The target was uroporphyrinogen-III synthase from Hyphomicrobiales, an enzyme of tetrapyrrole biosynthesis. Its site was made mostly of loops, with help from neighbouring helices and strands.

Target sequence, possibly a single domain: MRLLVTRPEPEATRTAERLRALGHEPVLAPLLEARFLDPAPPGFRPAAILLTSGNGLRGLLRWPDFRAWLDIPVLAVGDRTATAAREAGFRDVRSADGDGEALASLAIATLDPAAGTLLYPAAVDRAGLWPDKLTATGFTISLVETYRMDPVAALPDPVADDLHQGRLDGVLLYSPRTAKTFVGLVARLDPQPPLDHLSIYALSANVASVLTFGSVLIADEPTDDALLARIPPGMGTSPSGVR

Starting minibinder, 73 residues: GYTKEELVNFVDRELFERMASAMTDEELEELMEAIQDSFFDNPDFDPSEYEVSDFQLRFIWRELQERERRRRQ

This is the structural model for those sequences.
Amino acid sequence: MRLLVTRPEPEATRTAERLRALGHEPVLAPLLEARFLDPAPPGFRPAAILLTSGNGLRGLLRWPDFRAWLDIPVLAVGDRTATAAREAGFRDVRSADGDGEALASLAIATLDPAAGTLLYPAAVDRAGLWPDKLTATGFTISLVETYRMDPVAALPDPVADDLHQGRLDGVLLYSPRTAKTFVGLVARLDPQPPLDHLSIYALSANVASVLTFGSVLIADEPTDDALLARIPPGMGTSPSGVR
Amino acid sequence: GYTKEELVNFVDRELFERMASAMTDEELEELMEAIQDSFFDNPDFDPSEYEVSDFQLRFIWRELQERERRRRQ
């Protein structure tokens, strides 16, 4: 099937790879993109930097003088983020190889609360309990909102053409916000494309409830595996019935 | 109580289950949306972060399905 993948990168590429392995033809059109806010750099040298995502790192790298900080310890939540920080030139990068709780435990075990403020470059819409554990231990954290995820302004022209010509078989939608974005972008197309035969593969009922068109199919449970299992097998897939 | 944002970032599975089990259907649906919007719309997290969000989503979904099944019996 020719299937629109709407997840942000890098997850869009990972989903596309899975769809190709199942014999489908993915079309990538992420509907949300990182918008870097370029806040003022902190007026202090951090004692350490806490990273929970690659976009948190990218936001940090946008400050003109970040290279003065390459010797500051970087505590990354996991190996992927740690690798990215090392590739950016940071010389003391530590991976918690876990989650935010593991990151907090790593900081408590290896850092001195009196040595200075910890810098956390983060998404706008992210706050968690793990930073509270650090402040309860005596750390000071400066959380700086460096990016947010914003809707794209329009569908790419090739995707709009595919919709108008009935060349898309389906669309995968993982969240209510992405679904609302898709519906809004389609509503702006003039003339309106033929949508009655478009299959909508929704992660869950709350995603599906946003749709006002198409044939909506809901994953049997809200997992990526269950969502992909709702899609009929493509050319060259195993006869074991991936659906 | 905890905000929806605080619960989305909550990694203690047993405490999450206890808190979520005490929520209304509407509160659970709002929490499910917040988890989806926080993790699926904000990419490039490490795999361990996705494992926690998958657990939370599956727990909420099962709880809502079970409550619906009981109402239909």

Every statement about binding here rests on a prediction, and the structures too were computed, not measured.

In the starting model, the binder's third helix lay against target Tyr174 to Arg177 and Leu203 to Asn206. The following loop reached target Tyr147 and Met149, and the fourth helix met target Asp220 to Thr223. At each step a script mutated the parent, meaning the best design so far.

The first step, E5R, left computed binding about level. Glu5, in the binder's first helix, had no lasting contact with the target, and arginine only grazed target Val124 and Arg126. The position was probably too peripheral for a charge reversal to matter, and the starting design remained the parent.

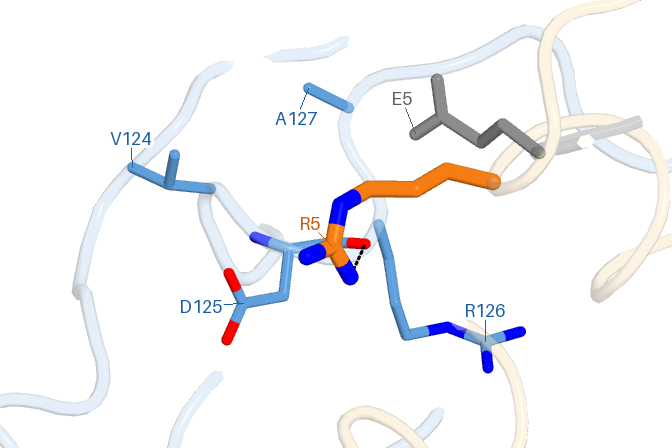
E5R near target Val124, Asp125, Arg126 and Ala127, with the old side chain gray, the new one orange and target residues blue. In every panel, a dashed line is a polar contact in that particular model; the description keeps to bonds found in a majority of the models.

E6I, V11N and E49D together made no appreciable difference to the prediction. Binder position 6 stayed off the target, and position 11 lost a faint contact with target Glu101. In the fourth helix, Asp49 settled against target Asp99 and hydrogen-bonded to its backbone, where glutamate had only skimmed the surface. The added contacts brought no net benefit, and none of the mutations was kept.

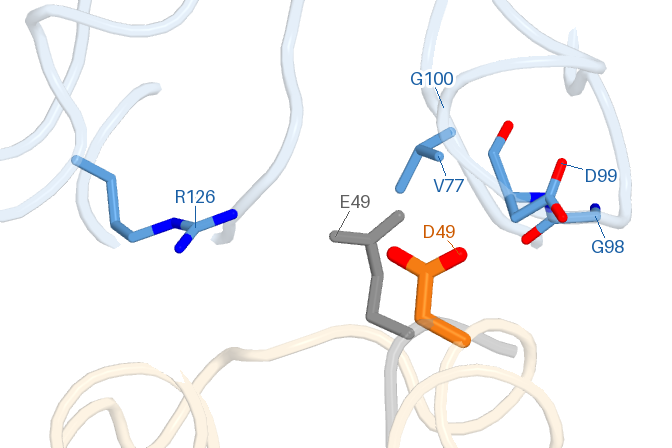
E49D beside target Val77, Gly98, Asp99 and Gly100.

Q36M came out behind in the prediction. Gln36, in the binder's third helix, had rested on target Ser175 and Pro176 while hydrogen-bonding to Ser204 and Asn206. Methionine is of similar length but lacks the amide, which suggests that this spot needed polar bonding as well as bulk. The variant could not be placed reliably on the target.

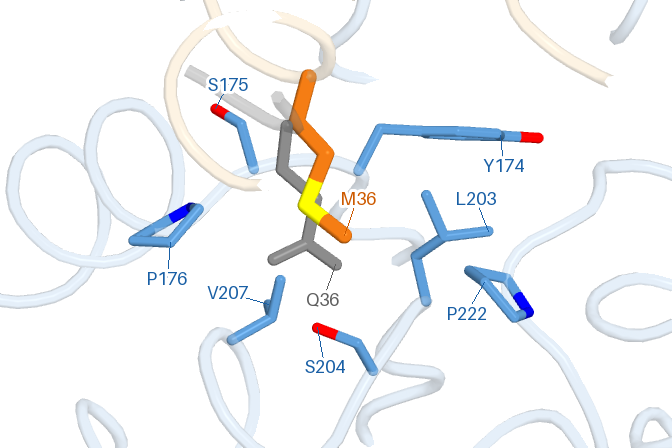
Q36M among target Tyr174, Ser175, Pro176, Leu203 and Ser204.

The combination of D37Y, D41N and F45L was predicted to destabilize the complex. Binder Asp37 and Asp41 had both lain against target Arg177, with Asp37 bonding to its backbone and Asp41 to target Ser175 and Thr178. Binder Phe45 had made only glancing contact. Removing two acids beside an arginine was a plausible cause, but there was no dependable pose and no way to separate the mutations.

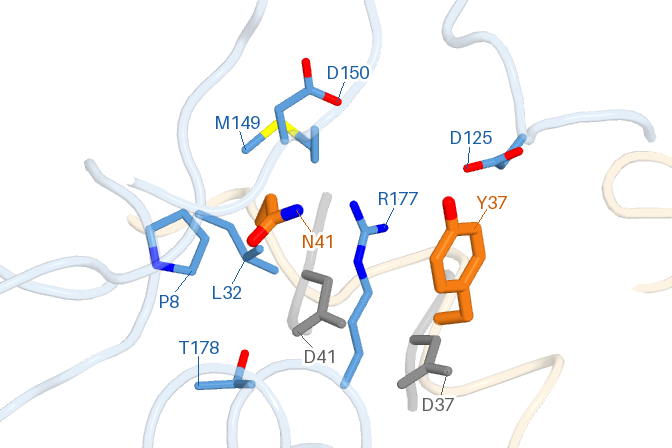
D41N and D37Y laid onto the parent's pose, near target Leu32, Arg177 and Thr178.

With E5D, Q36W and V52R, computed binding went down. Binder Glu5 had been clear of the target and Val52 had scarcely reached target Asp99, so suspicion fell mainly on position 36. A bulky indole would be unlikely to reproduce glutamine's hydrogen bonds to target Ser204 and Asn206. That reading agreed with Q36M, although this variant's placement was also uncertain.

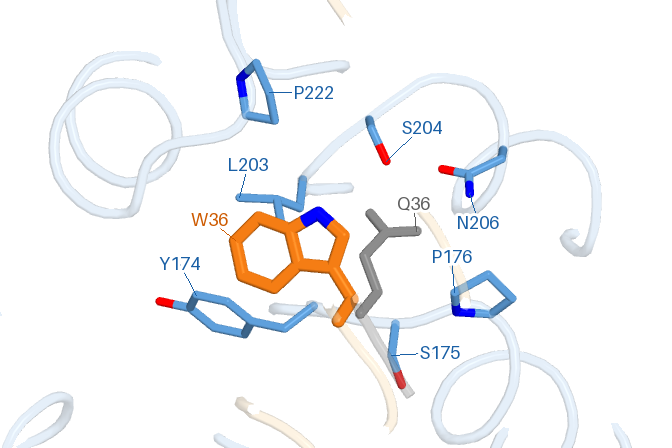
Q36W superimposed on the parent's pose, with target Ser175, Pro176, Ser204 and Asn206.

The next step, F10D with N42Q and L57P, was predicted to diminish binding. Binder Asn42 had hydrogen-bonded to target Tyr147 and touched Met149, binder Leu57 had leaned on target Pro222, and binder Phe10 had no regular partner. Proline at 57 could both remove a nonpolar contact and distort the fourth helix, but no trustworthy structure emerged to confirm this.

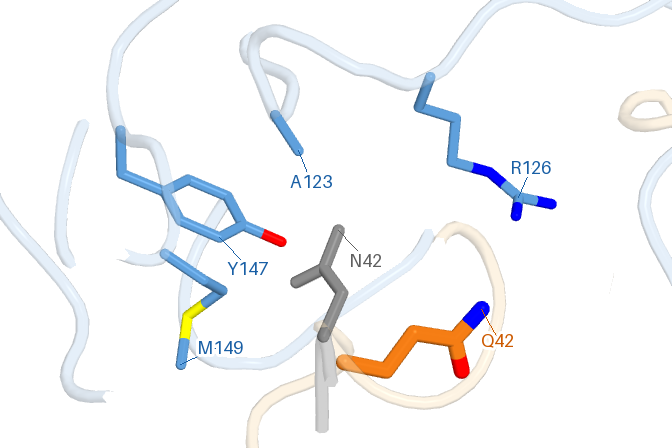
N42Q laid onto the parent's pose beside target Ala123, Arg126, Tyr147 and Met149.

E49M came out far ahead in the prediction and became the parent. Binder Glu49 had hovered at the edge of target Val77, Asp99 and Gly100, whereas methionine nestled against Val77 and Asp99. A flexible, uncharged side chain probably suited this partly nonpolar, partly acidic patch better than either acid tried there. The pose also shifted, bringing binder Gln36 onto target Leu203 and binder Phe40 onto target Arg7, so the benefit may not all have been local.

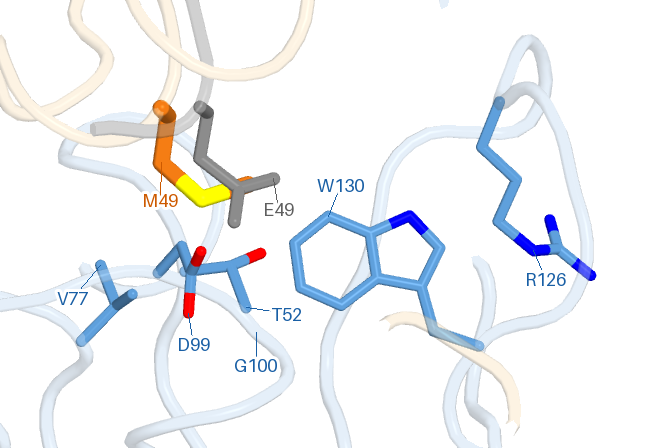
E49M with target Val77, Asp99, Gly100 and Trp130.

Computed binding went up with M19V, D37E and Y50K, and all three were carried forward. The longer Glu37 lay against target Arg177, which aspartate had only brushed in the parent. Meanwhile binder position 19 gave up its contact with target Leu129, and position 50 lost its hydrogen bond to target Glu11. The pose moved again, setting binder Met32 on target Pro222 and binder Trp61 on target Asp220. Better reach toward the arginine may have helped, but no single mutation could be credited.

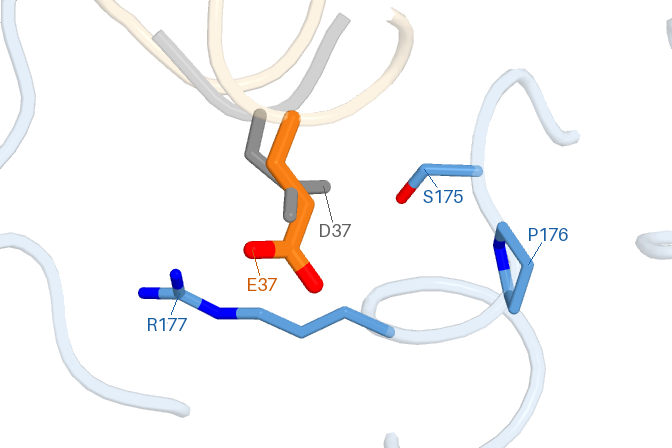
D37E beside target Ser175, Pro176 and Arg177.

F40M paired with N42Q fell behind this new parent in the prediction. Methionine preserved the contacts of binder Phe40 with target Tyr174 and Leu203 but lost the one with Arg7. Binder position 42 traded a hydrogen bond to the backbone of target Asp125 for one to Tyr147. The missing ring was a likely cost, though this step alone could not establish it.

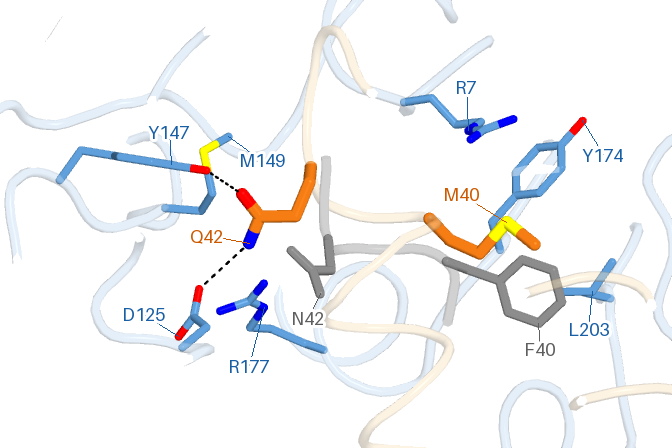
F40M and N42Q among target Arg7, Asp125, Tyr147, Tyr174 and Leu203.

E33V, D46K and W61I were predicted to destabilize the complex severely. Binder Val33 could not keep the salt bridge to target Lys180. Binder Lys46 lost the hydrogen bond to the backbone of target Gly100 and lay instead against Val77, Gly78 and Gly98. Where binder Trp61 had spanned target Asp220, Glu221 and Pro222, isoleucine reached only the proline. Any of these losses could have contributed.

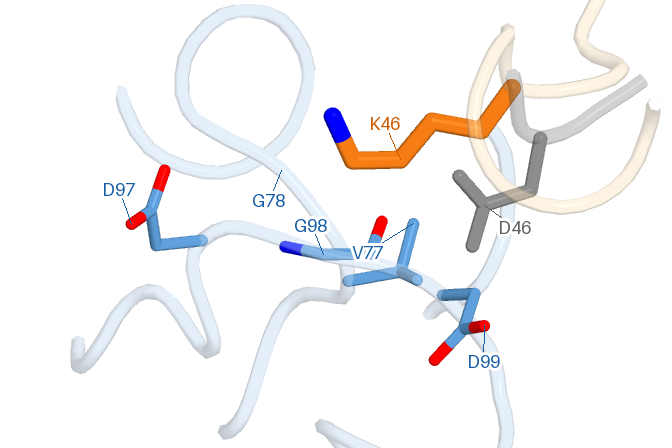
D46K near target Val77, Gly78, Gly98 and Asp99, with the parent laid onto the new pose.

E37V with F40Y ran about even with the parent in the prediction and was not retained. Binder Val37 still touched target Arg177 and added Asp125, so a charge at 37 did not appear essential. Tyr40 kept the ring's contacts with target Arg7, Tyr174 and Leu203 and hydrogen-bonded to the backbone of Asp224. The site seemed to have room for the hydroxyl, although the two mutations might have offset each other.

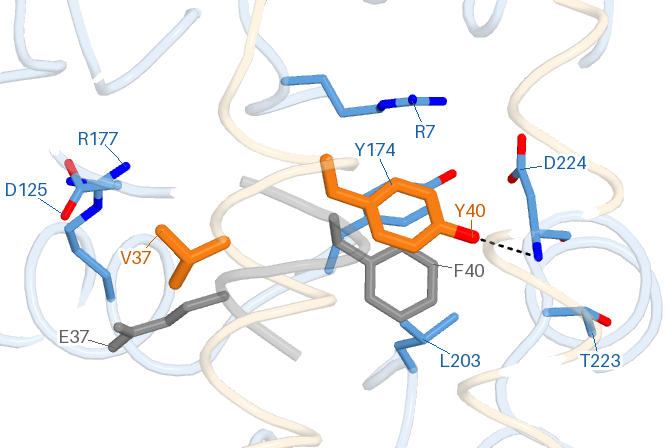
F40Y and E37V with target Arg7, Asp125, Tyr174, Arg177 and Asp224.

R58E sent computed binding sharply down. Arg58, in the binder's fourth helix, had formed a salt bridge with target Glu221, and the mutation put a negative charge next to that same acid. Glu58 still touched target Thr223 and also reached Pro222, so the likely cause was attraction turning into repulsion along this acidic loop.

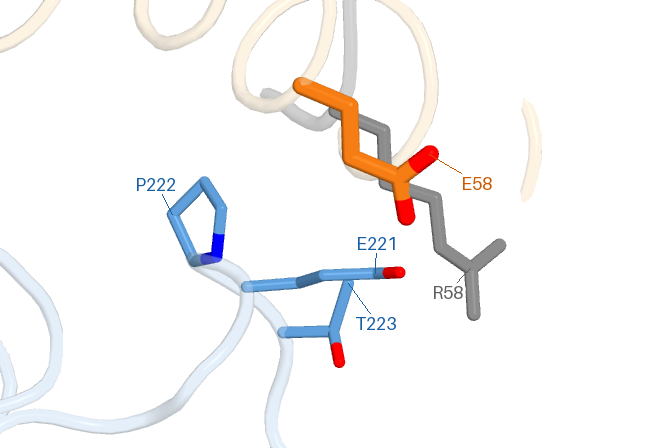
R58E facing target Glu221, Pro222 and Thr223.

P47L was predicted to diminish binding. Pro47, at the beginning of the binder's fourth helix, had sat against target Asp99. Leucine lay on target Arg80 instead, and neighbouring binder Asp46 picked up bonds to the backbone of target Asp79 and Arg80. Proline's rigidity may have held this junction in a more favorable arrangement than the new contacts could provide.

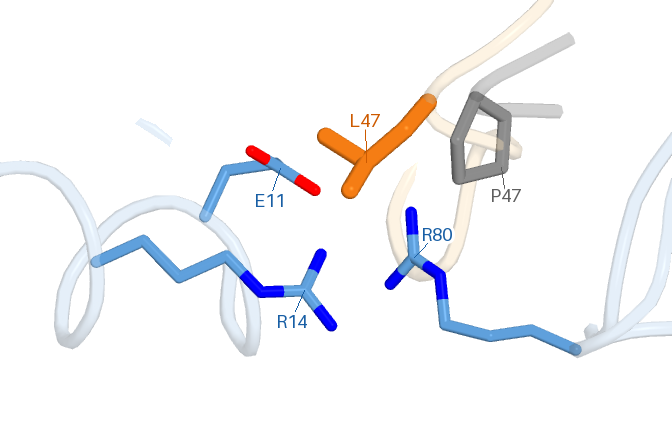
P47L near target Glu11, Arg14 and Arg80, with the parent overlaid on the new pose.

The variant carrying D41L, D44W and W61H came out far behind in the prediction. Binder Asp41 had hydrogen-bonded to target Ser175, and binder Asp44 to target Ser53 and Tyr147. Bulkier, largely nonpolar replacements would be expected to break those bonds, while histidine offers less surface than tryptophan to the target's Asp220 to Pro222 loop. No reliable pose was obtained, and the share of each mutation remained unknown.

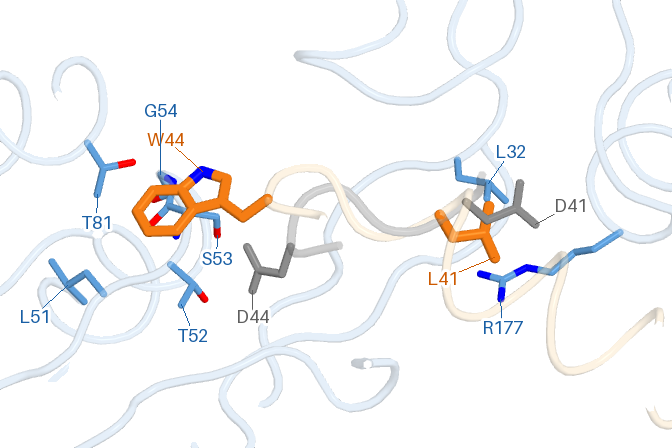
D44W and D41L placed on the parent's pose, near target Leu32, Thr52, Ser53 and Arg177.

D46L lowered computed binding. Asp46, in the binder's loop, had been close to the like charge of target Asp99, but it had also hydrogen-bonded to the backbone of Gly100. Leucine gave up both interactions for contact with target Val77 and Trp130, and binder Pro43 slipped off target Pro8. The backbone bond, also lost with lysine at 46, apparently outweighed the repulsion.

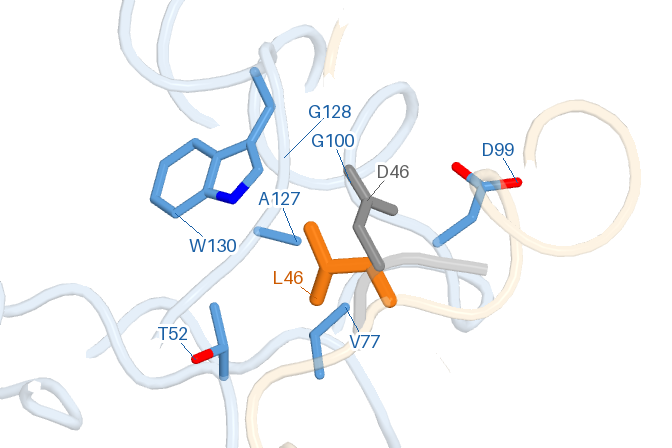
D46L among target Val77, Asp99, Gly100 and Trp130.

F40M on its own was predicted to diminish binding greatly. Methionine again touched target Tyr174 and Leu203 but not Arg7, and binder Met32 and Gln36 lost their respective contacts with target Pro222 and Leu203. Since tyrosine had been tolerated, a broad aromatic face against the arginine was probably what mattered. The milder loss alongside N42Q hinted that Gln42 had partly compensated in that variant.

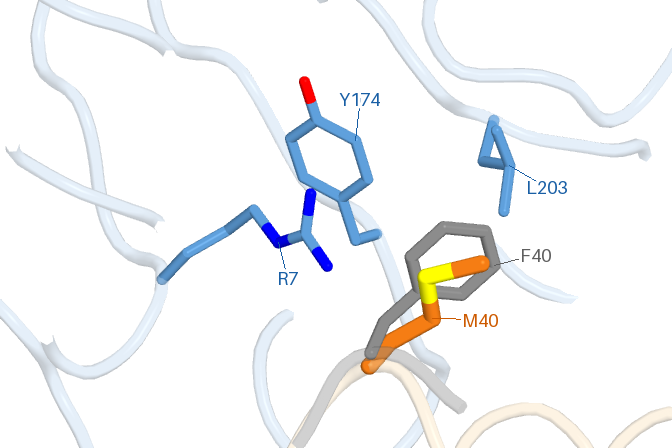
F40M beside target Arg7, Tyr174 and Leu203.

With E33Q, the design came out behind in the prediction. Glutamine stayed against target Pro176, but the salt bridge from binder position 33 to target Lys180 disappeared. Because the two side chains are nearly the same shape, the result pointed to charge, consistent with the earlier variant containing E33V.

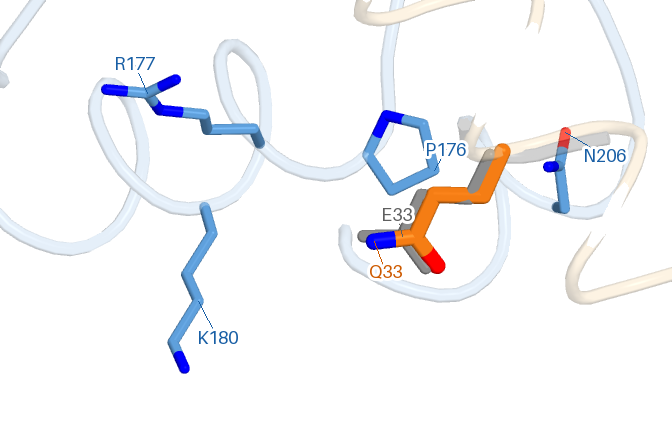
E33Q with target Pro176, Arg177, Lys180 and Asn206.

F10M and M32F together were predicted to boost binding, and both were kept. Binder position 10 had no persistent target contact before or after. At position 32, methionine had touched only target Pro222, while phenylalanine also covered Ser204 and Asn206. Binder Gln36 gained a hydrogen bond to the backbone of target Tyr174, although binder Glu37 left target Arg177. The ring's wider coverage was the likelier explanation, but M32F was not tested alone.

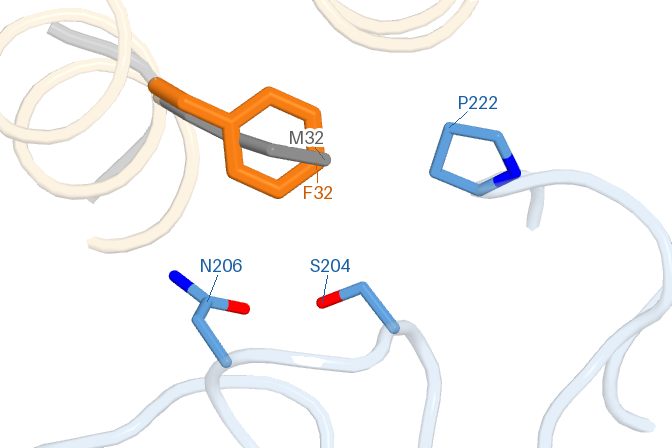
M32F against target Ser204, Asn206 and Pro222.

That variant was the best overall, with a confidently modelled interface, and it came out far ahead of the starting design in the prediction. It carried F10M, M19V, M32F, D37E, E49M and Y50K.

Final sequence: GYTKEELVNMVDRELFERVASAMTDEELEELFEAIQESFFDNPDFDPSMKEVSDFQLRFIWRELQERERRRRQ

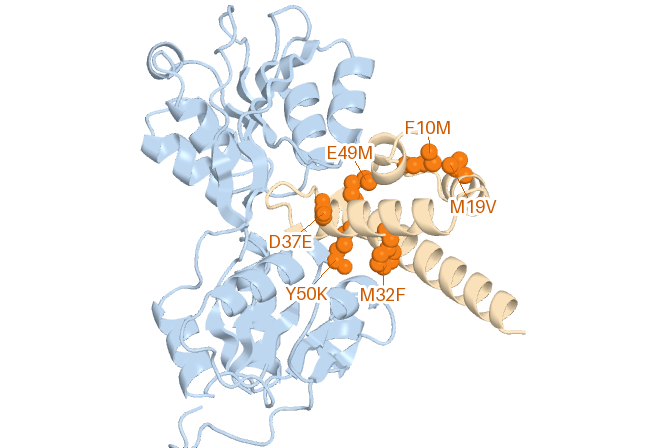
The whole final complex, with the target pale blue, the binder pale orange and side chains that differ from the start as orange spheres.

The predictions favored a third helix that combined aromatic packing with specific polar contacts. That meant a ring at binder position 40 against target Arg7, Tyr174 and Leu203, glutamine at 36 bonding to target Ser204 and Asn206, an acid at 33, and probably phenylalanine at 32. Further along the binder they favored Asp46 for its bond to the backbone of target Gly100, proline at 47, and methionine over an acid at 49, although Met49 finally rested on target Gly128 instead of its earlier partners. Binder Asp41 and Asp44 bonded to target hydroxyl groups, and binder Leu57 and Trp61 covered target Pro222, but these four were only mutated in combinations.

Near the target's acidic Asp220 to Thr223 loop, the predictions favored positive charge. Individual pairings varied, however: in the final model binder Arg62 held the salt bridge to target Glu221, binder Arg58 lay on target Thr223, and binder Glu33 touched target Pro176 without its bridge to Lys180. The single changes most strongly disfavored were an acid at binder position 58 and methionine at 40. The predictions also argued against neutralizing Glu33, replacing Pro47 with leucine, or exchanging the hydrogen-bonding side chains at 36 and 46 for nonpolar ones.